The starting design is an antibody Fv modelled against the strands and adjoining loops of its target, a secretion system C-terminal sorting domain-containing protein. Every structure here, and every verdict on binding, is computed rather than measured.

Target: MNLTKNTDTNHLVPTEFYLCQNYPNPFNEKTIIKFCVAYKTKVKLEVFNSEGKMIKTLLDEEKEAGTYEVNWNIKNLPKGDYFYQLKAGNFISRKKLTIIK

Starting design: VH: EVQLVESGGGVVQPGRSLRLSCAASGFTFSSYAMHWVRQAPGKGLEWVAVIWKDGSRKYYADSVKGRFTISRDNSKSTLYLQMNNLRAEDTAVYYCARGRQSSGYKEEDINMQLDYWGQGTLVTVSS VL: QSVLTQPPSVSAAPGQKVTISCSGSSSLIKFNAVSWYQQLPGTAPKLLIYDNNKRPSGIPDRFSGSKSGTSATLGITGLQTGDEADYYCGTWDILAERGVFGGGTKLTVL

The predicted pose of the binder on its target:
């Protein structure tokens, strides 16, 4: 993940968008999804089941440039594979996640 | 000029091994995911394997998993496919292909948008 | 197993338009970029369309791609005899972690 230091001495600003693999993965109850925003834009983070149906919106709001984390506590979801998608401006990235319990 | 040249094909008996090579030139090899795709005589395209830019991530078709190993040497701009325990159904032309990077932003995941292909090398497995 | 389904063949006269379909599951088609390949007889495949509807440099605009729901479509207008080839759709299956090609469509220009 590429970071550019802000002119404020204590803040690092990413130079590019990036979606991290969730951790832990696989997971049974809780996972963390990290991502980077390179410039202020609308950010949407969604989770889909294996058939492509959206099951959860984790984030849908405007974000300044920066590095972010989303904590996700699952409730009543079947074990199996899912994918999550970050849309941020023109940036789109997807990762697979796996629920084991 | 992007070029991909496969070599190492030939005729072998079932159970034997072959190693294919793909020499790449005209682009920064270490910046691209690379694929193997095969085509049995008179048949369609079958994806075989992919290896990420740095060699850290490898994926295989179920039909070859456990028998084939994809690898790369970025210092030599060369892609490899080690094929062990060959079977008659592995008979095909094997193509080396380059995964495209999206323009306008970095591609962070494996994709199958194969923008350059070699001319292929024939592997024949017969008793 | 992930499957992309194409008609086995299509045909049309020179100068006409043809479309070739590529069908799959929602998770395969809706959320993954679809690419199209032309394979002329005796040659390696060539990328015609990437990212659903974009053309690489050197591909004329009479080749087009589109995608809706669980189907992707390659369109070819102004057909020429040199367009006789096999055409394949392809995508990456993010869930199964494998590449997938359609079975191919033979285009005949009559």

Numbering is sequential along each chain, and binder residues are marked heavy or light. Light Phe31 in CDR-L1 and light Ile94 and Leu95 in CDR-L3 gather around target Phe83, while light Glu97 forms a salt bridge with target Lys96. From CDR-H3, heavy Tyr105 rests on target Phe91 and heavy Asp109 pairs with target Lys95.

## Step 1: CDR-H3, CDR-L1 and CDR-L2

As long as heavy p.Arg100Tyr and light p.Ser27Tyr, p.Lys30Arg and p.Asn52Ser are included together, the binder is predicted to far outbind the starting design.

Light Ser27 hydrogen-bonds to the backbone of target Ser50; tyrosine instead covers target Gly52 and Phe83, a surface suited to a flat ring. Light Arg30 grazes target Gly52, and the other two positions make no lasting contact. Heavy Asp109 also gains contacts with target Ser93 and the Arg94 backbone. The credit cannot be divided, and all four substitutions enter the running best.

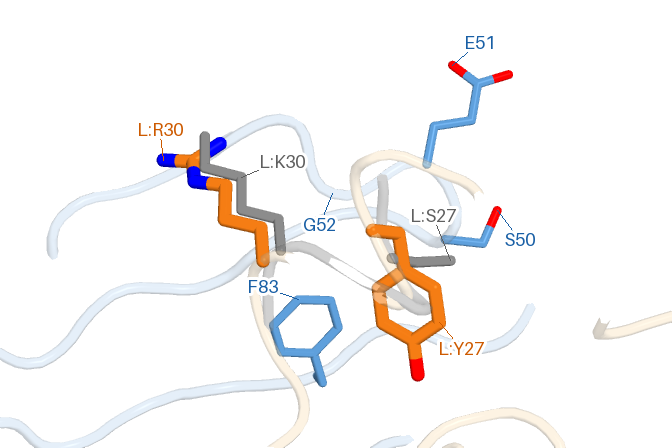
Light p.Ser27Tyr and p.Lys30Arg near target Ser50, Gly52 and Phe83, with old side chains gray, new ones orange and target residues blue. Here and below, any dashes link polar atoms that lie close in one sampled model; the discussion ignores those that don't recur across predictions.

## Step 2: Heavy 104 and 107

Scoring heavy p.Gly104Arg with p.Glu107Phe predicts better binding to the target.

Neither original CDR-H3 residue holds a steady contact. Heavy Arg104 now brushes target Tyr39, and heavy Phe107 lies against target Glu16 and Tyr18, while heavy Glu108 leaves Tyr18. Added packing, a stiffer loop or less negative charge near target Glu16 could each contribute. Both substitutions are kept.

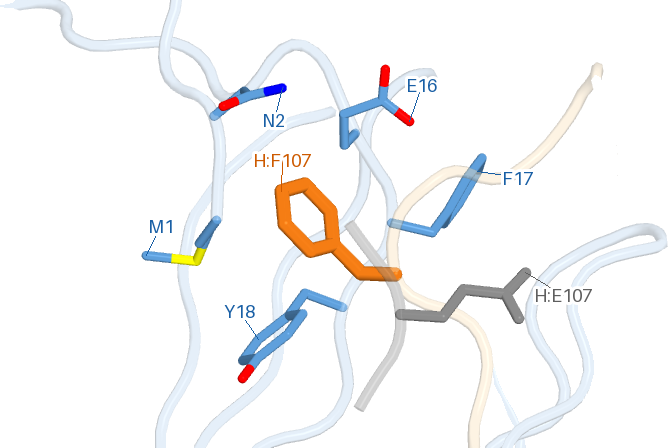
Heavy p.Glu107Phe beside target Glu16, Phe17 and Tyr18.

## Step 3: Heavy 52

Put simply, heavy p.Trp52Ser is expected to make this binder stick far less tightly.

Neither side chain at this CDR-H2 position steadily touches the target, yet heavy Asp109 loses its packing on target Ser93 and its bond to the Arg94 backbone. The large ring may support the binding loops from behind. Tryptophan stays.

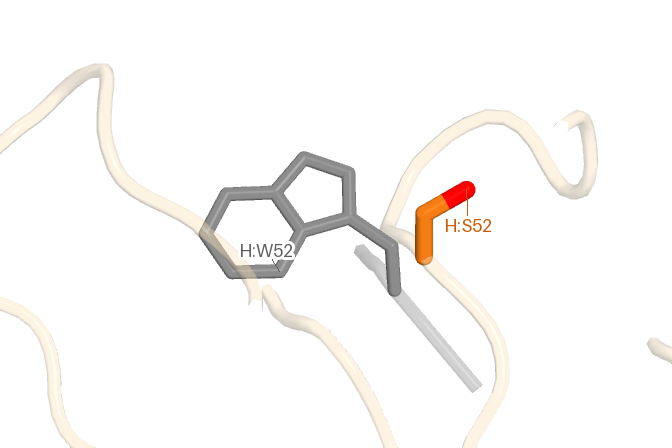
Heavy p.Trp52Ser, with no target residue close enough to draw.

## Step 4: Heavy 111

Predicted binding after heavy p.Asn111Gln is much weaker.

Neither amide engages the target, but the pose shifts: heavy Tyr105 leaves target Phe17, Asn90 and Phe91 for Ile92. One extra methylene apparently disturbs how CDR-H3 sits, and asparagine is retained.

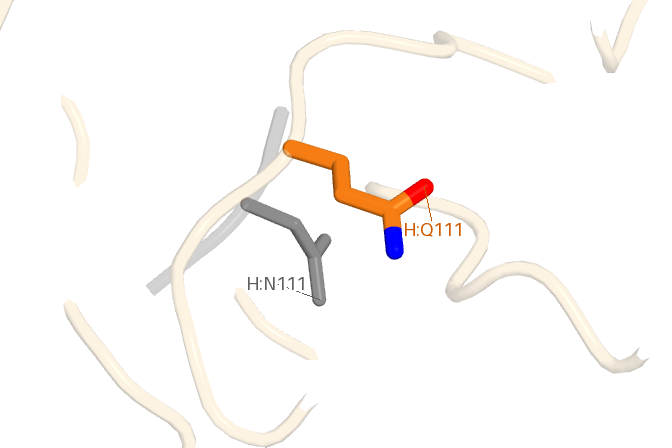
Heavy p.Asn111Gln, with no target residue in drawing range.

## Step 5: Heavy 109

According to the prediction, heavy p.Asp109Ser makes the binder far worse at holding the target.

Serine preserves the bond to the backbone of target Arg94 but loses aspartate's hydrogen bond and packing with target Ser93. Heavy Phe107 also releases target Glu16, and light Phe31 stops packing against target Arg94. The carboxylate seems to anchor the loop as a short hydroxyl cannot, and it stays.

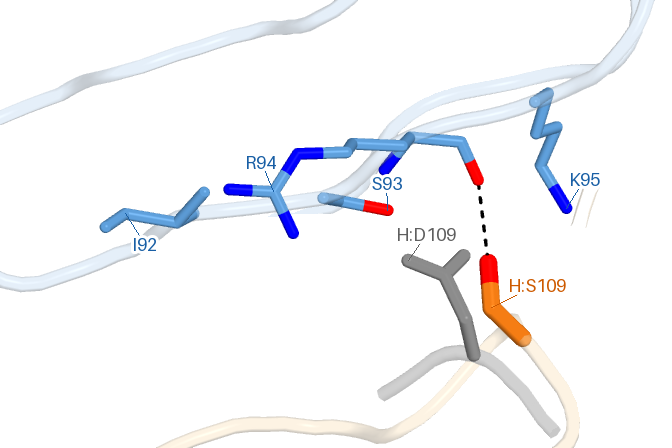
Heavy p.Asp109Ser beside target Ser93, Arg94 and Lys95.

## Step 6: Pairs in CDR-H3 and CDR-L1

The variant with heavy p.Lys106Gly and p.Phe107Arg and light p.Arg30Tyr and p.Phe31Val is compared with the running best. Its computed binding is worse.

Heavy Gly106 trades lysine's contact with target Glu16 for a backbone bond to target Ile92, and heavy Arg107 forms a salt bridge with that glutamate. However, light Val31 keeps only target Phe83 of the former ring's packing partners, light Tyr30 misses target Gly52, and heavy Tyr105 is displaced. These losses plausibly outweigh the new polar bonds, and the set is dropped.

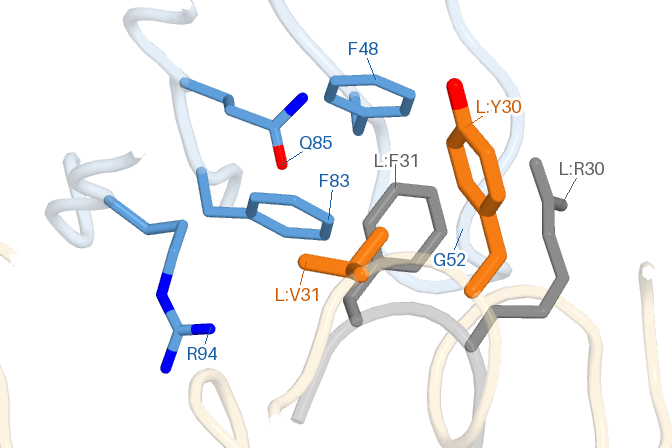
Light p.Phe31Val and p.Arg30Tyr near target Phe48, Gly52, Phe83 and Arg94.

## Step 7: Heavy 107

With heavy p.Phe107Ser included, the binder is expected to track the running best closely.

The ring's contacts with target Glu16 and Tyr18 vanish, but heavy Glu108 returns to Tyr18, perhaps compensating. The gain in step 2 may therefore owe more to heavy Arg104, or to removing a glutamate, than to aromatic packing. The running best keeps phenylalanine.

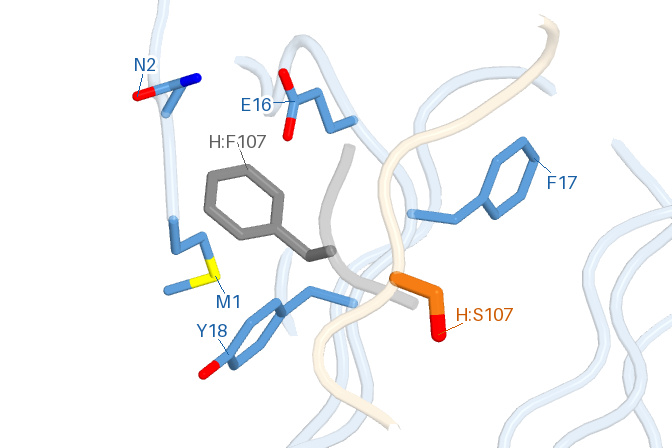
Heavy p.Phe107Ser beside target Glu16, Phe17 and Tyr18.

## Step 8: Heavy 108

Scoring heavy p.Glu108Ile points to better predicted binding.

Neither residue makes steady contact in this comparison. Elsewhere, heavy Tyr105 gains a hydrogen bond to the backbone of target Phe91, and light Leu95 settles against target Lys96. The effect looks indirect, with a branched, uncharged residue possibly steadying CDR-H3. The substitution is carried forward.

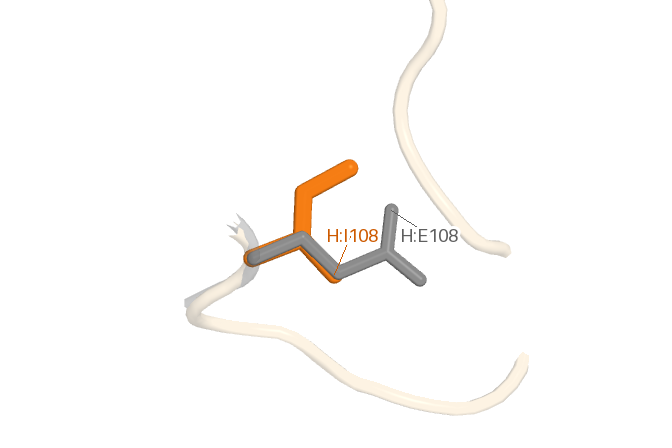
Heavy p.Glu108Ile, with no target residue near enough to show.

## Step 9: Light 95

Put simply, light p.Leu95Glu makes the modelled binder stick far less tightly.

Leucine nestles among target Ser50, Asp81, Tyr82, Phe83 and Lys96, whereas the variant cannot be placed reliably. Glutamate would bring charge onto an aromatic surface and beside another acid, a likely double penalty. Leucine stays.

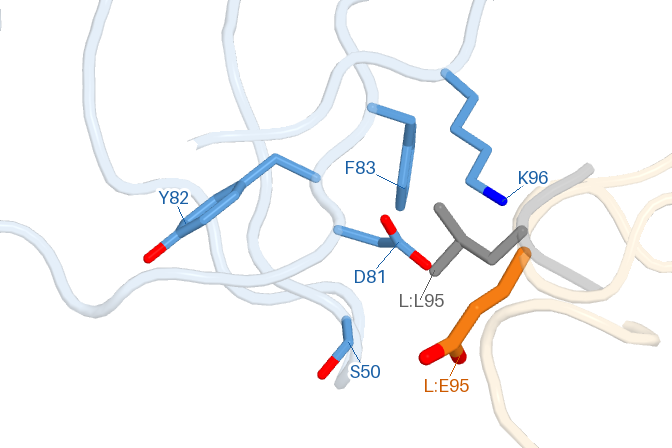
Light p.Leu95Glu, laid onto the earlier pose, near target Asp81, Phe83 and Lys96.

## Step 10: CDR-H3 and light 94

After heavy p.Arg104Gln, p.Phe107Trp and p.Asp109Thr and light p.Ile94Phe, predicted binding is much weaker.

In the running best, heavy Arg104 hydrogen-bonds to target Tyr39, heavy Asp109 pairs with target Lys95, and light Ile94 lies against target Arg94 and Lys96. The variant has no trustworthy pose, so lost polar bonds and crowding by larger rings remain conjectures. None of the four is kept.

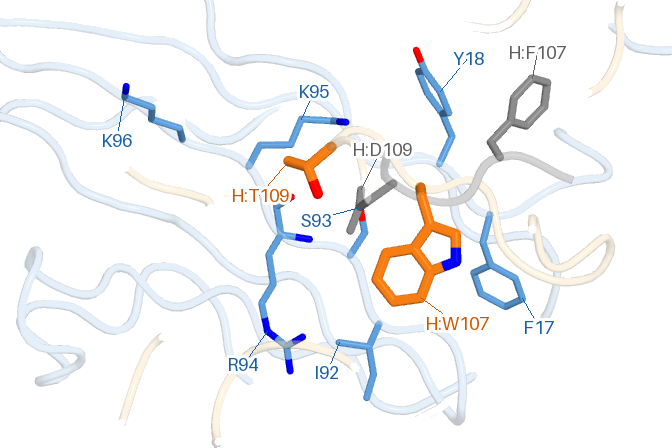
Heavy p.Phe107Trp and p.Asp109Thr, laid onto the earlier pose, near target Tyr18, Ser93 and Lys95.

## Step 11: Heavy 52 and three reversions

According to the prediction, heavy p.Trp52Ser and p.Phe107Glu with light p.Tyr27Ser and p.Arg30Lys leave the binder far worse at holding the target.

Heavy Glu107 gives up target Glu16 and Tyr18, light Ser27 exchanges target Phe83 for a glancing touch on Ser50, and light Lys30 leaves target Gly52. Since the tryptophan substitution is very costly alone, the reversions' share is unknown. The running best stands.

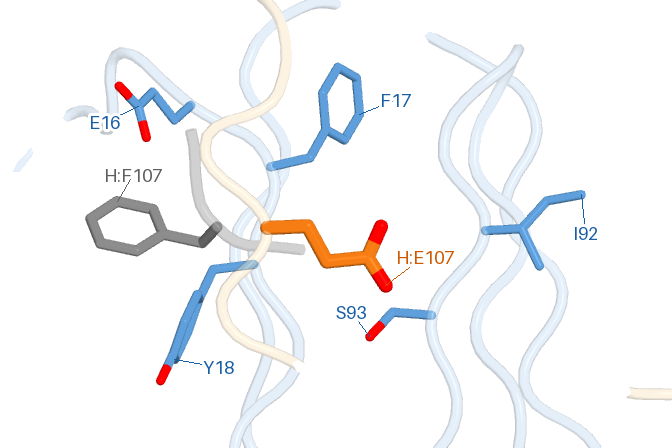
Heavy p.Phe107Glu near target Glu16, Tyr18 and Ile92.

## Step 12: CDR-L1 and light 94

The variant with light p.Tyr27Phe, p.Arg30Tyr, p.Phe31Met and p.Ile94Leu is weighed against the running best. Its predicted binding is far worse.

No dependable pose emerges. Light Phe31 ordinarily fits against target Phe48, Gly52, Phe83 and Arg94, with light Tyr27 also on Phe83. The replacements are largely hydrophobic, suggesting that shape matters too, though none can be blamed alone. All are discarded.

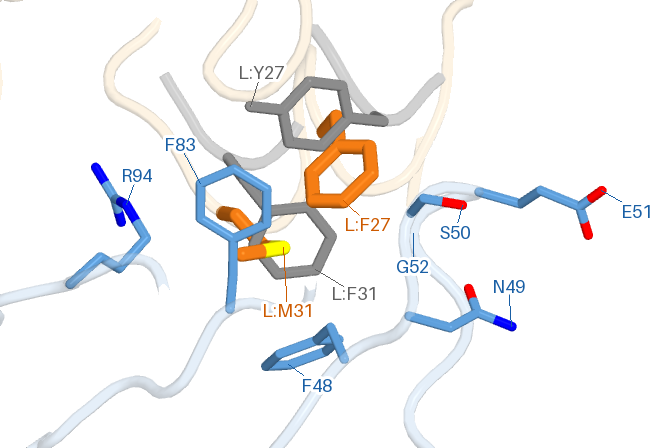
Light p.Phe31Met and p.Tyr27Phe near target Phe48, Gly52 and Phe83.

## Step 13: Heavy 105 and light 94

As long as heavy p.Tyr105Glu and light p.Ile94Leu are both included, the binder is predicted to underperform the running best.

Heavy Glu105 still touches target Phe91 but loses the bond to its backbone and the packing on Phe17 and Asn90. Light Leu94 keeps target Arg94 and swaps Lys96 for Phe83 and Lys95, while heavy Asp109 releases target Ser93 and Arg94. An acid probably suits the aromatic patch poorly, but either change could be responsible, and neither is kept.

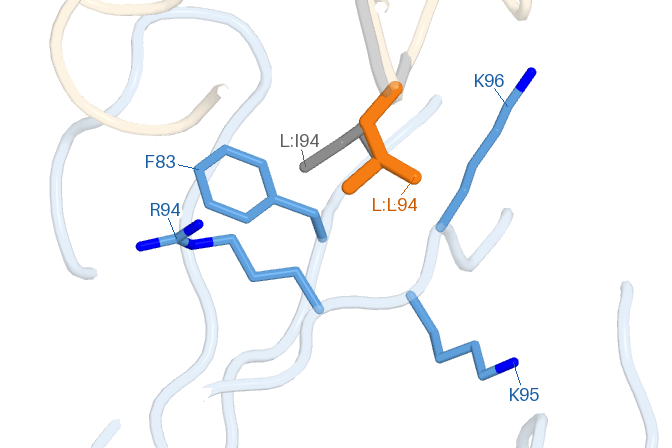
Light p.Ile94Leu among target Phe83, Arg94, Lys95 and Lys96.

## Step 14: Heavy 107 and light 97

Scoring heavy p.Phe107Trp with light p.Glu97Ile predicts much poorer binding.

Isoleucine cannot reproduce the salt bridge to target Lys96, and tryptophan may be too bulky beside target Glu16 and Tyr18. The variant's placement is uncertain and the effects cannot be separated. The pair is dropped.

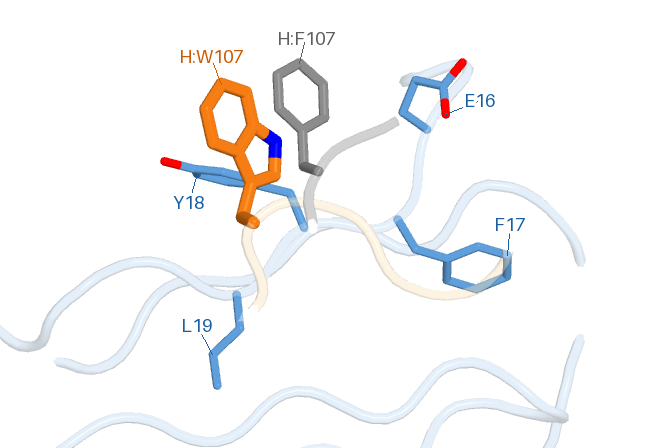
Heavy p.Phe107Trp, laid onto the earlier pose, beside target Glu16 and Tyr18.

## Step 15: CDR-H3 and CDR-L3

Put simply, heavy p.Tyr105Glu and p.Lys106Trp with light p.Leu95Lys and p.Arg98Ala are expected to make this binder stick far less tightly.

Heavy Tyr105 and light Leu95 both cover aromatic target residues, so charge at these positions is a plausible cause. Heavy Lys106 touches target Glu16, while light Arg98 has no steady partner. No reliable pose is available to test this reading, and the set is rejected.

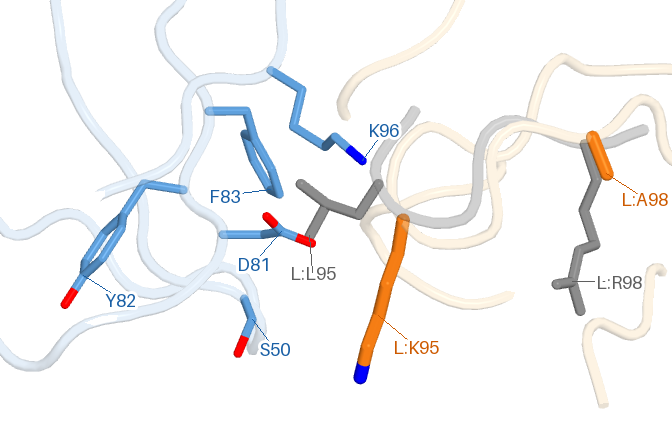
Light p.Leu95Lys and p.Arg98Ala with target Asp81, Phe83 and Lys96.

## Step 16: Heavy 104 and the light loops

After heavy p.Arg104Met and light p.Tyr27Val, p.Phe31Tyr and p.Ile94Asp, computed binding is much weaker.

The new contacts cannot be assigned with confidence. Methionine lacks arginine's hydrogen-bond donors for target Tyr39, valine may fall short of target Phe83, and tyrosine adds a hydroxyl to a largely nonpolar site. Any attraction of aspartate to target Arg94 and Lys96 apparently fails to compensate. Nothing is carried forward.

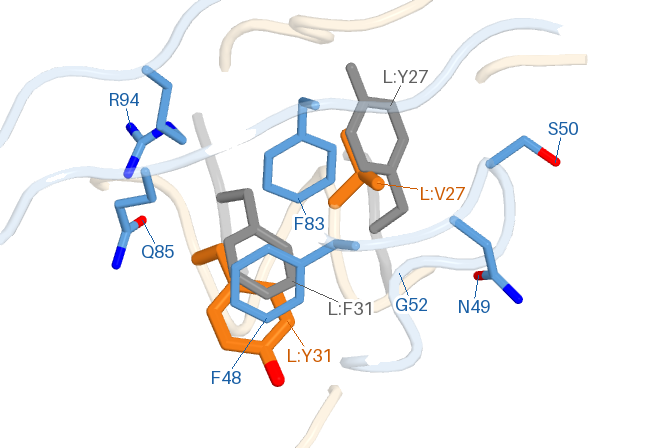
Light p.Phe31Tyr and p.Tyr27Val near target Phe48, Phe83 and Arg94.

## Step 17: Heavy 109 and light 94

According to the prediction, heavy p.Asp109Ile with light p.Ile94Asp makes the binder far worse at holding the target.

The swap preserves net charge but yields no convincing pose. Isoleucine cannot form the carboxylate's bonds to target Ser93 and Lys95, and aspartate probably packs poorly along target Arg94 and Lys96. The location of the acid appears to matter, and both original residues stay.

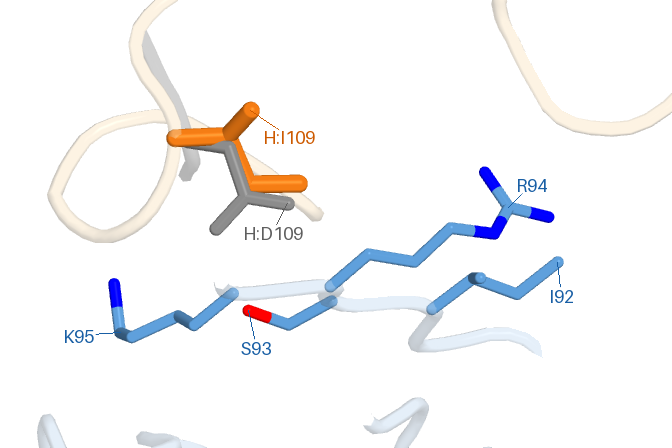
Heavy p.Asp109Ile, laid onto the earlier pose, beside target Ser93, Arg94 and Lys95.

## Step 18: Heavy 107 and 109

The variant with heavy p.Phe107Leu and p.Asp109Arg is scored against the running best. Its predicted binding is far worse.

Its position on the target is unresolved. Because serine can replace the ring beside target Tyr18, suspicion falls mainly on arginine, which would turn the salt bridge with target Lys95 into a repulsion. Neither substitution is kept.

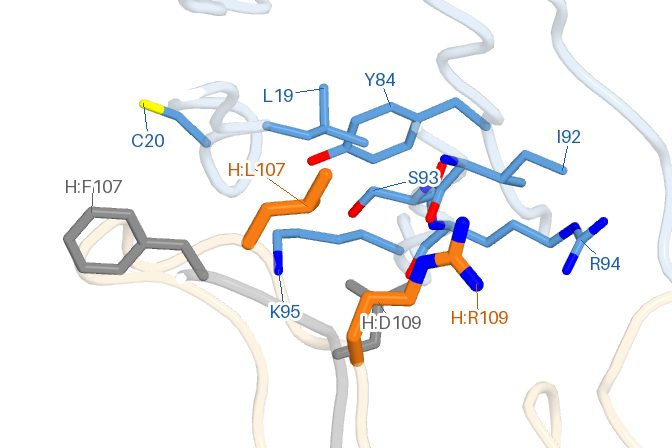
Heavy p.Phe107Leu and p.Asp109Arg, laid onto the earlier pose, near target Ile92, Ser93 and Lys95.

## What the target asks of a binder

The overall best is the design from step 8, with a confidently modelled interface and far better predicted binding than the start. It carries heavy p.Arg100Tyr, p.Gly104Arg, p.Glu107Phe and p.Glu108Ile and light p.Ser27Tyr, p.Lys30Arg and p.Asn52Ser.

Final design: VH: EVQLVESGGGVVQPGRSLRLSCAASGFTFSSYAMHWVRQAPGKGLEWVAVIWKDGSRKYYADSVKGRFTISRDNSKSTLYLQMNNLRAEDTAVYYCARGYQSSRYKFIDINMQLDYWGQGTLVTVSS VL: QSVLTQPPSVSAAPGQKVTISCSGSSYLIRFNAVSWYQQLPGTAPKLLIYDSNKRPSGIPDRFSGSKSGTSATLGITGLQTGDEADYYCGTWDILAERGVFGGGTKLTVL

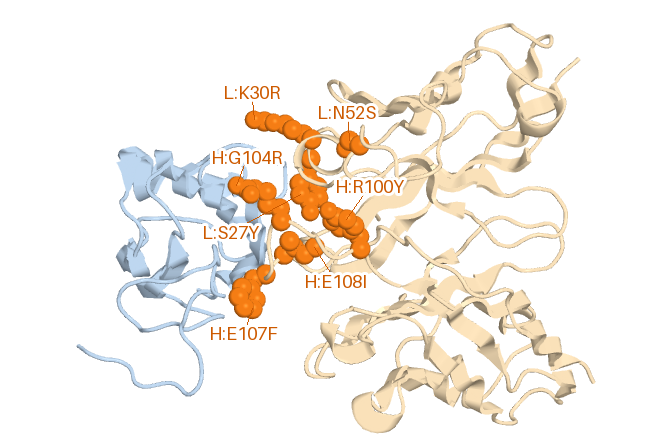
The final complex, with the target pale blue, the binder pale orange and side chains that differ from the start as orange spheres.

The predictions favor a close-fitting hydrophobic cover around target Phe83, with rings at light 27 and 31 and leucine at light 95. Along target Ser93 to Lys96, they favor aspartate at heavy 109, glutamate at light 97 and isoleucine at light 94. They also favor tyrosine at heavy 105 against target Phe17 and Phe91, and arginine at heavy 104 reaching target Tyr39. Of these positions, only heavy 109 and light 95 are tested alone; the rest are inferred from contacts and combined substitutions.

Behind the interface, the predictions favor heavy Trp52, Ile108 and Asn111, probably for loop shape, while heavy 107 tolerates serine. They disfavor charge on the aromatic patches, removal of the acids facing target Lys95 and Lys96, and even a slightly longer side chain at heavy 111, although that residue makes no steady contact with the target.